Client: The target is uncharacterized protein MJ0783 from Methanocaldococcus jannaschii.

Target sequence: MEILDLTQTLINFPYPGDPELRIIEKKIDGFIVSEIIMGSHLCTHIDYPKHVGLENRIPFKDGIIKGKGYCISLDDFERNKLPACDILLIYTGFSKYWGRDEYFEKIPEIPFLDDIIKSNIKCVGIDACTIGGFEEHKRLLSNNILIIENLNENLKNLVGKSFYFLGLPLKIFDIDASPIRCIAIL

Starting minibinder: SEDIEMMNLIAGNPEVLKELRKQGMSPEAMAELKRLYKEFLEKGGEISIELRIFLQKQFHIFIPALKELFGGNKKIIRLFLKVARPH

Predicted structure:
């Protein structure tokens, strides 16, 4: 059994205009206790329907993103080869720009979004700052397909493979997005 | 006013408008940009959802155009990313 971590380290690298990460150490009765202030879309995160103004309905009963995963490469994908899976990961290669300003300029174009919506896929994940614009987010989320963004470069190693996906969001009530720890189990 | 500064730059600047056409923006999209810009100004500089969606749909044209004209100015690119906000 091999575990591949797909999660970016939480750092102060927000999308332009988003809240910055602040970690403020305090000393309370001799203990060090930190405040963590962050945007809900910082680093590797999952988007919920509330992000586009919809009521949250989560297709995963326990709030845990799990099931059969498959990873495709955006550059090499043919529309007639959409895999049967619960979680589709899309490798763009834009994760190689992580930490650099250019990362946020790399907006993917996903010509097979309609095929995803017609499928049984329940969640899409991508190694880019976004899956697309507001309309792309709304189309996916309104069809109860959740979105994981800012996955790391390890998606490259998963291209063309099936695996068990496990994504564990923070358990935050009624929120637009959450930090999430994502792994592939091979 | 960062929103007003950016919108004036991309929709109120003839050099930028010329570069947008050069990068492939259609006459219909140019007309829509002008309409949305007028509405933006009339509403005191508020970015409507329609305007955001337009910027997102034309992202592949705006970014190269701004890089061509202002390529070394990271502040301009970063301000556009903030205003367009596809995320």

Consultant: Every structure and binding outcome here comes from computation, not experiment.

Client: What does p.Ile10Val/p.His60Asn/p.Val83Ala do to the starting binder?

Consultant: The predicted effect is probably negative, so the start remains the current lead. In binder helix 4, His60 only grazes target Glu109, whereas Asn60 hydrogen-bonds to it. Binder positions 10 and 83 make no steady target contact, though smaller side chains there might loosen the fold. No single mutation can be blamed.

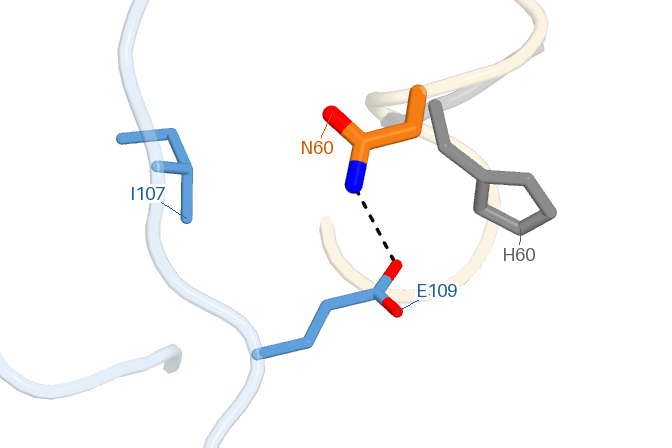
Binder p.His60Asn beside target Ile107 and Glu109, with the old side chain gray, the new one orange and target residues blue. Only one of the repeated predictions is pictured each time, with dashes for its possible hydrogen bonds; a bond that most other predictions lack is treated as absent in the text.

Client: And p.Gln56Phe/p.Arg78Trp/p.Pro86Leu?

Consultant: Predicted affinity is about the same, and the current lead stays. In helix 4, binder Phe56 gives up glutamine's hydrogen bond to the target Phe134 backbone for broader contact around target Gly133. In helix 5, binder Trp78 keeps target Pro16 and adds Gly17, while Leu86 in the binder's tail reaches target Ile107. The added surface may merely offset lost polar contacts.

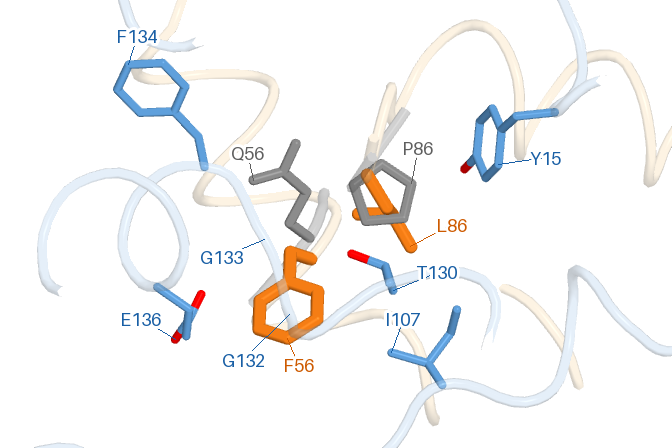
Binder p.Pro86Leu/p.Gln56Phe with target Tyr15, Ile107, Thr130, Gly133 and Phe134.

Client: How about p.Gln56Ser/p.Arg78His/p.His87Leu?

Consultant: Predicted affinity decreases. Binder Ser56 loses glutamine's contacts, while His78 still meets target Pro16. The binder's terminal His87 hydrogen-bonds to target Glu149 and the Cys129 backbone; leucine's side chain cannot, and lies against target His51, Phe134 and His137 instead. Losing polar anchors at either site could explain this.

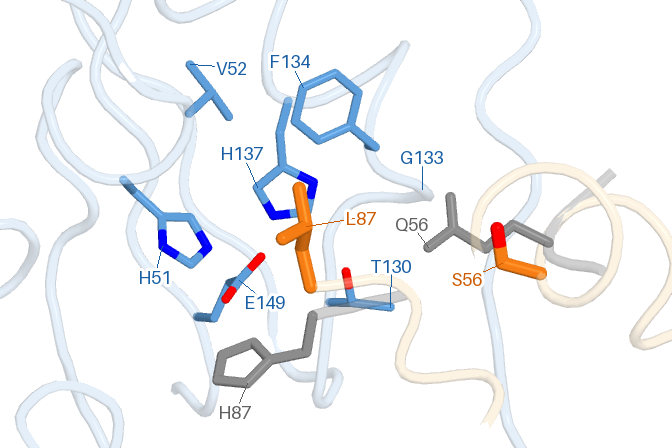
Binder p.His87Leu/p.Gln56Ser with target His51, Gly133, Phe134, His137 and Glu149.

Client: What happens with p.Arg21Lys/p.Lys43Asn?

Consultant: The predicted effect is roughly neutral, and neither mutation is kept. These positions, in binder helices 2 and 3, have no lasting target contact before or after, which may explain their tolerance.

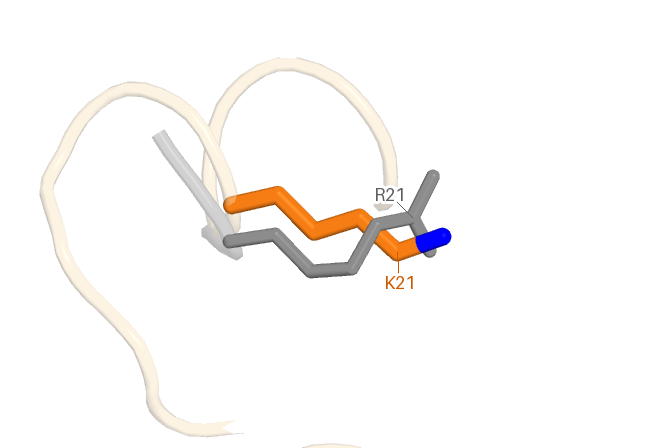
Binder p.Arg21Lys, with no target residue near enough to draw.

Client: And the variant p.Leu9Lys/p.Pro86Leu?

Consultant: Predicted affinity hardly moves, leaving the current lead in place. Binder position 9, in helix 1, stays off the interface. Binder Leu86 retains proline's backbone hydrogen bond to target Thr130, adds one to Tyr15, and leans on Ile107 in place of Thr130. Leucine seems tolerated here, without evident benefit.

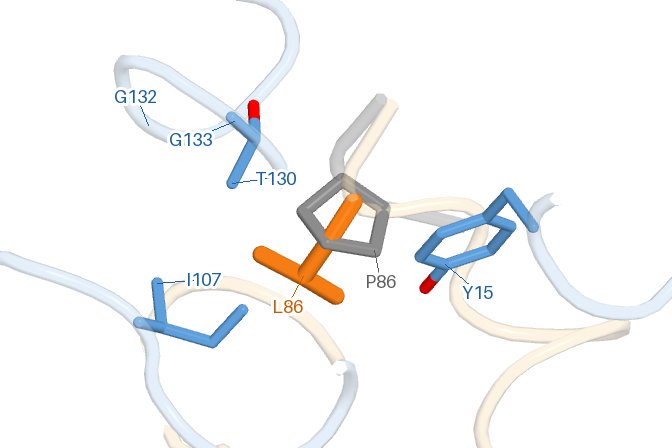
Binder p.Pro86Leu among target Tyr15, Ile107 and Thr130.

Client: What about p.Lys74Arg/p.Lys82Leu?

Consultant: This helix 5 pair has a negative predicted effect. Either residue at binder position 74 only brushes target Asp101. Binder Lys82 lies along target Pro16 and Gly17, but Leu82 keeps only Gly17, and binder Arg85 loses its salt bridge to target Asp18. Branched leucine may fit this target loop less well than flexible lysine.

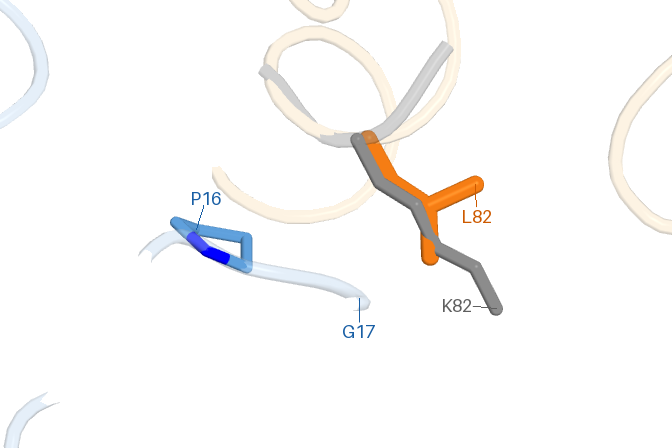
Binder p.Lys82Leu beside target Pro16 and Gly17.

Client: How does p.Glu15Asp/p.Asn73Asp/p.Pro86Val fare?

Consultant: Predicted affinity increases slightly, making this the current lead. Binder Val86 keeps proline's contacts, adds target Ile107, and forms a backbone hydrogen bond to target Tyr15, plausibly through the amide hydrogen that proline lacks. Binder positions 15, in helix 2, and 73, in a loop, make no steady target contact, but their contribution cannot be separated from valine's.

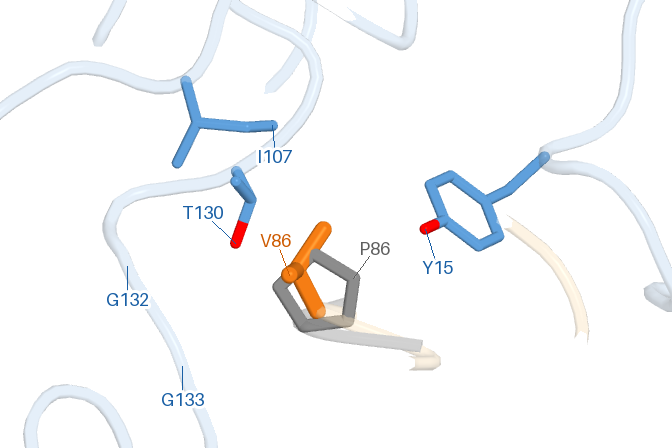
Binder p.Pro86Val among target Tyr15, Ile107 and Thr130.

Client: What does p.Leu81Tyr/p.His87Lys do from there?

Consultant: It decreases predicted affinity. In helix 5, binder Tyr81 keeps leucine's contacts and adds a hydrogen bond to target Glu105. Binder Lys87 replaces histidine's hydrogen bond to target Glu149 with a salt bridge. These contacts look favorable and do not explain the result, although binder Ile77 does slip off target Glu105.

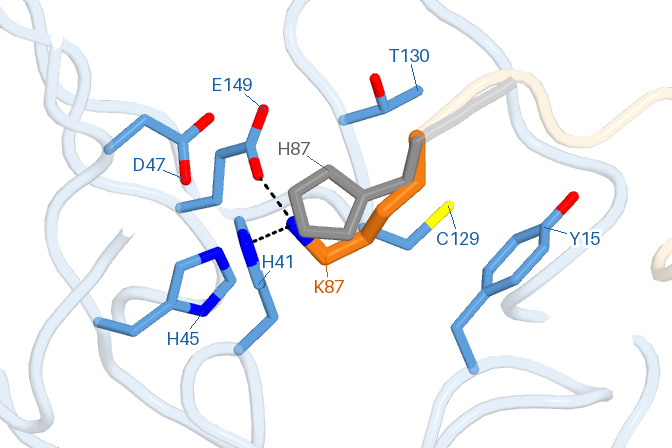
Binder p.His87Lys with target Tyr15, His41, His45 and Glu149.

Client: And p.Ile53Lys/p.Phe59Asn/p.Val86Leu?

Consultant: The predicted effect is negative. In helix 4, binder Lys53 gains a salt bridge to target Glu135 but abandons isoleucine's contact with Phe134. Binder Asn59 keeps target Ile107 but lacks phenylalanine's reach to Glu105. Binder Leu86 no longer nestles against target Tyr15 and Thr130, though its backbone bonds persist. Lost nonpolar contact plausibly outweighs the new charge pair.

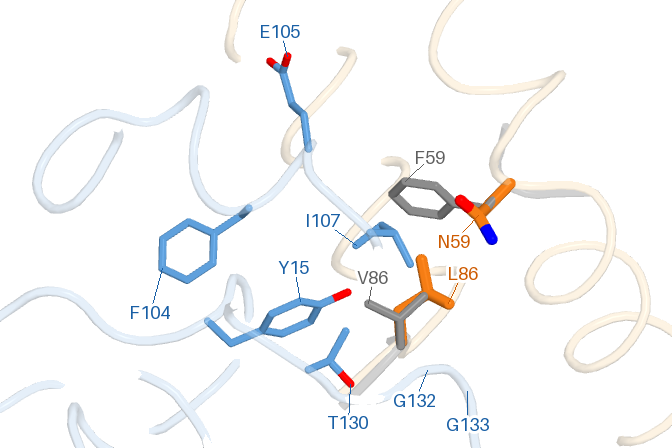
Binder p.Val86Leu/p.Phe59Asn with target Tyr15, Glu105, Ile107 and Thr130.

Client: What comes of p.Gln56Tyr/p.His60Lys/p.Arg85Trp?

Consultant: Predicted affinity decreases sharply. Binder Tyr56 touches more of the target but loses the hydrogen bond to its Phe134 backbone. Binder Trp85 exchanges the salt bridge to target Asp18 for contact with His51. Binder Lys60 pairs with target Glu109, which apparently cannot compensate; each mutation's share is unresolved.

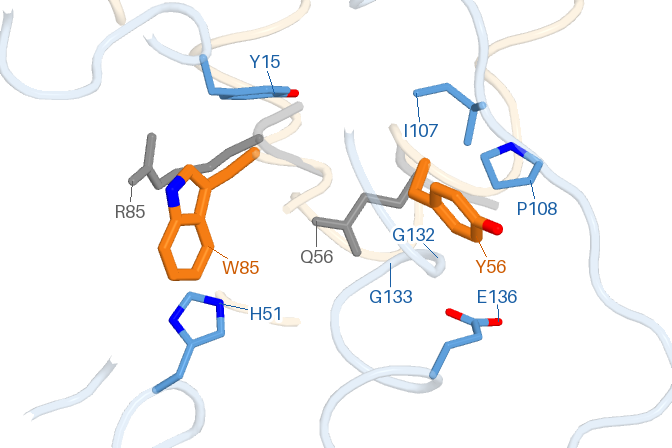
Binder p.Gln56Tyr/p.Arg85Trp with target His51, Ile107, Gly132, Gly133 and Glu136.

Client: How about p.His60Asn/p.Val86Pro?

Consultant: The predicted effect is positive, and this variant becomes the current lead. Where histidine scarcely reaches target Glu109, binder Asn60 hydrogen-bonds to both Glu109 and the target Ile107 backbone. Binder Pro86 loses valine's backbone bond to target Tyr15 but still rests against Tyr15, Ile107 and Thr130. The short amide may suit this target loop; the earlier Asn60 variant, which probably fares worse, has different accompanying mutations and lacks the Ile107 bond.

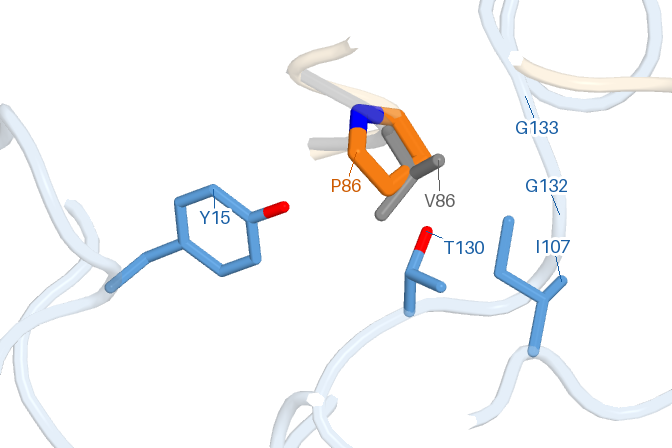
Binder p.Val86Pro among target Tyr15, Ile107 and Thr130.

Client: And p.Asn60Lys/p.Pro86Leu?

Consultant: Here predicted affinity decreases. Binder Lys60 forms a salt bridge with target Glu109 but loses the Ile107 backbone bond. Binder Leu86 gains a backbone bond to target Tyr15 while fitting less closely against Tyr15 and Thr130. Since Leu86 appears in neutral variants, lysine is the likelier cause.

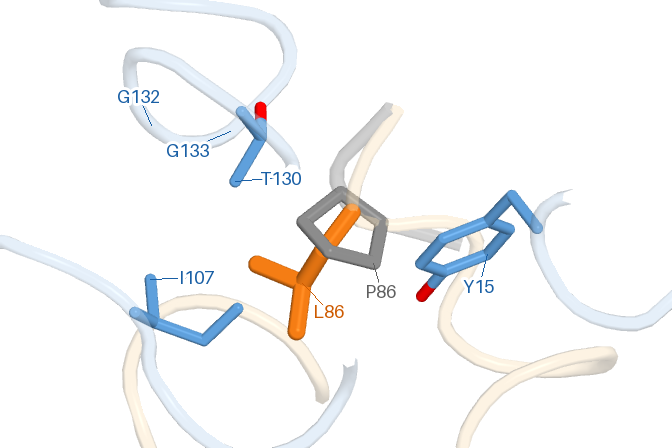
Binder p.Pro86Leu beside target Tyr15, Ile107 and Thr130.

Client: What about p.Lys18Glu/p.Ile49Leu/p.Asp73Asn?

Consultant: Its predicted effect is negative. In helix 4, binder Leu49 meets target Phe134 just as isoleucine does, and binder positions 18 and 73 remain off the interface. Binder Phe59 loses touch with target Lys106, but the mutated residues' own contacts offer no explanation.

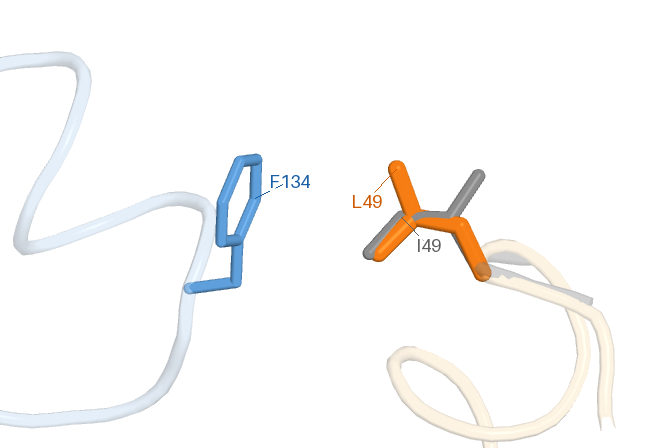
Binder p.Ile49Leu beside target Phe134.

Client: How does p.Gln56Ser/p.Phe59Val/p.His87Phe compare?

Consultant: There is a large decrease in predicted affinity. Binder Ser56 loses target Gly133 and Phe134, and the smaller Val59 keeps target Ile107 but not Glu105 or Lys106. Binder Phe87 leaves target His41, His45 and Glu149 for His51, Phe134 and His137. Despite new backbone bonds, an aromatic ring may be no substitute for histidine's polar side chain, though the helix 4 losses could matter as much.

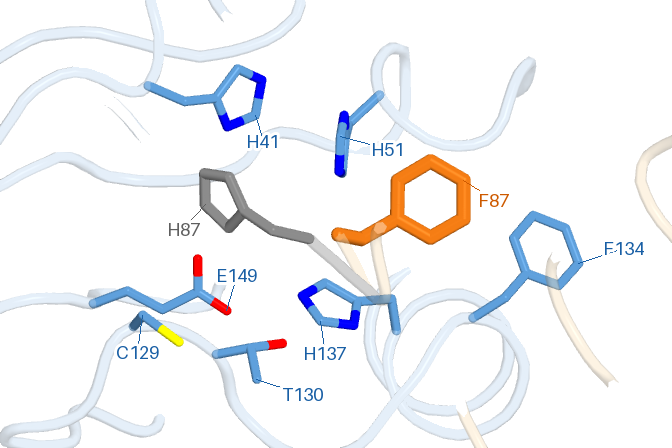
Binder p.His87Phe with target His41, His51, Phe134, His137 and Glu149.

Client: And p.Lys57Asn/p.Arg85Lys/p.His87Leu?

Consultant: The predicted effect is strongly negative. In helix 4, neutral binder Asn57 loses lysine's salt bridge to target Glu135, whereas binder Lys85 preserves the one to target Asp18. Binder Leu87 touches target Tyr15 and His41 but has no hydrogen bond to Glu149. Leaving those target carboxylates without their partners is a plausible cost.

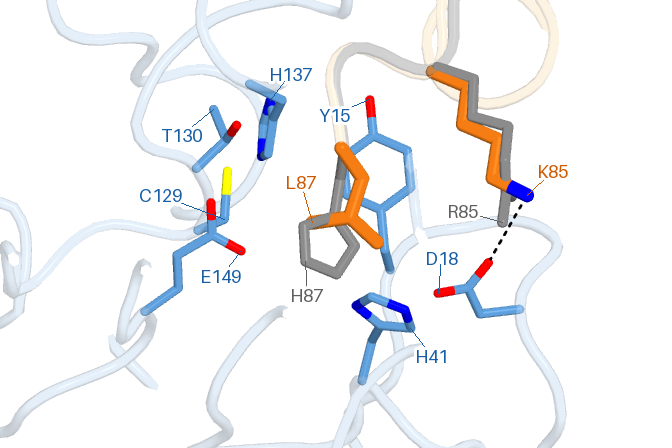
Binder p.His87Leu/p.Arg85Lys with target Tyr15, Asp18, His41 and Glu149.

Client: What happens with p.Asp3Ser/p.Ile49Leu/p.Leu69Ala?

Consultant: A slight increase in predicted affinity makes this the current lead. Binder Leu49 keeps isoleucine's contact with target Phe134, and binder positions 3 and 69, in helices 1 and 4, have no stable target contact either way. Binder Ile63 newly meets target Glu105, perhaps through a small adjustment of the helix. Leu49 also occurs in a losing variant, so it earns no individual credit.

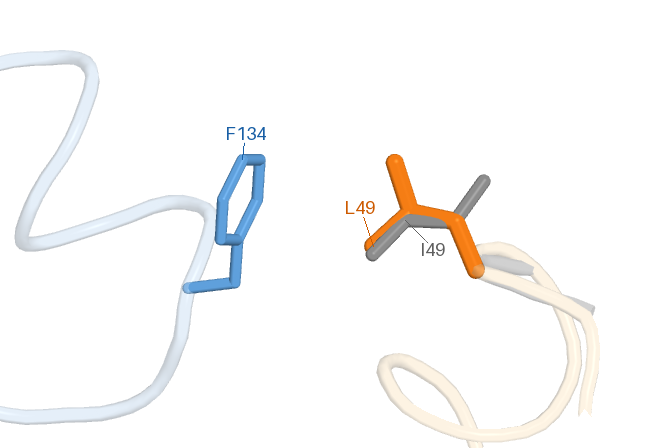
Binder p.Ile49Leu next to target Phe134.

Client: And p.Asn60Lys/p.Lys75Glu?

Consultant: Predicted affinity decreases, so the current lead stands. Binder position 75, in helix 5, stays clear of the target. Binder Lys60 again trades asparagine's hydrogen bonds for a salt bridge to target Glu109, and binder Ile53 and Phe59 again lose target Phe134 and Lys106, respectively. The repetition suggests that the longer side chain disturbs how helix 4 sits.

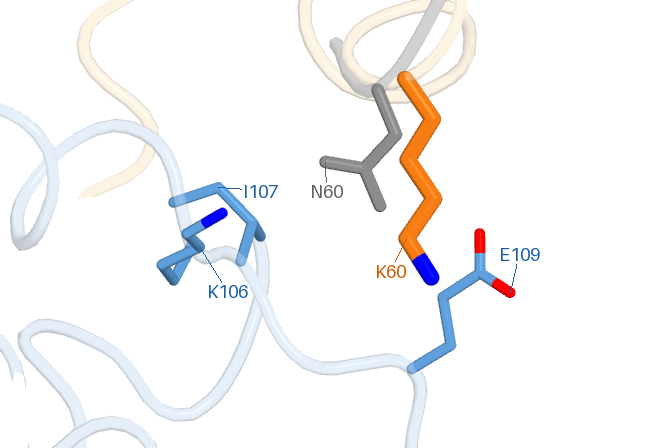
Binder p.Asn60Lys with target Lys106, Ile107 and Glu109.

Client: Which design is best overall?

Consultant: The one carrying p.Asp3Ser/p.Glu15Asp/p.Ile49Leu/p.His60Asn/p.Leu69Ala/p.Asn73Asp. Its predicted affinity is far above the start's, and its interface is modelled with confidence.

Final sequence: SESIEMMNLIAGNPDVLKELRKQGMSPEAMAELKRLYKEFLEKGGEISLELRIFLQKQFNIFIPALKEAFGGDKKIIRLFLKVARPH

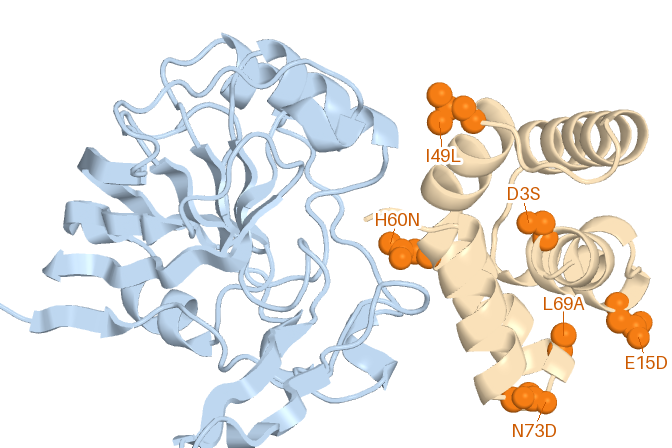
The whole final complex, with the target pale blue, the binder pale orange and side chains that differ from the start as orange spheres.

Client: So what does this target want from a binder?

Consultant: Along binder helix 4, the predictions favor aliphatic side chains at 49 and 53 against target Phe134, and phenylalanine at 59 across target Glu105 to Ile107. They favor amides that reach the target backbone: binder Gln56 to target Phe134, and binder Asn60 to target Ile107 as well as the Glu109 side chain.

Positive charges at binder positions 57, 67, 74 and 85 pair with target Glu135, Glu105, Asp101 and Asp18, respectively. Binder Leu81 and Lys82 cover the target loop from Tyr15 to Gly17. In the binder's tail, the predictions favor compact proline or valine at 86, and histidine at 87 bonded to target Glu149.

They disfavor variants with lysine at binder position 60, serine at 56, a smaller residue at 59, or leucine, phenylalanine or lysine at 87. All those mutations come in combinations, so each preference is an inference, but a new salt bridge or larger side chain repeatedly fails to raise predicted affinity when existing hydrogen bonds or close nonpolar contacts are lost.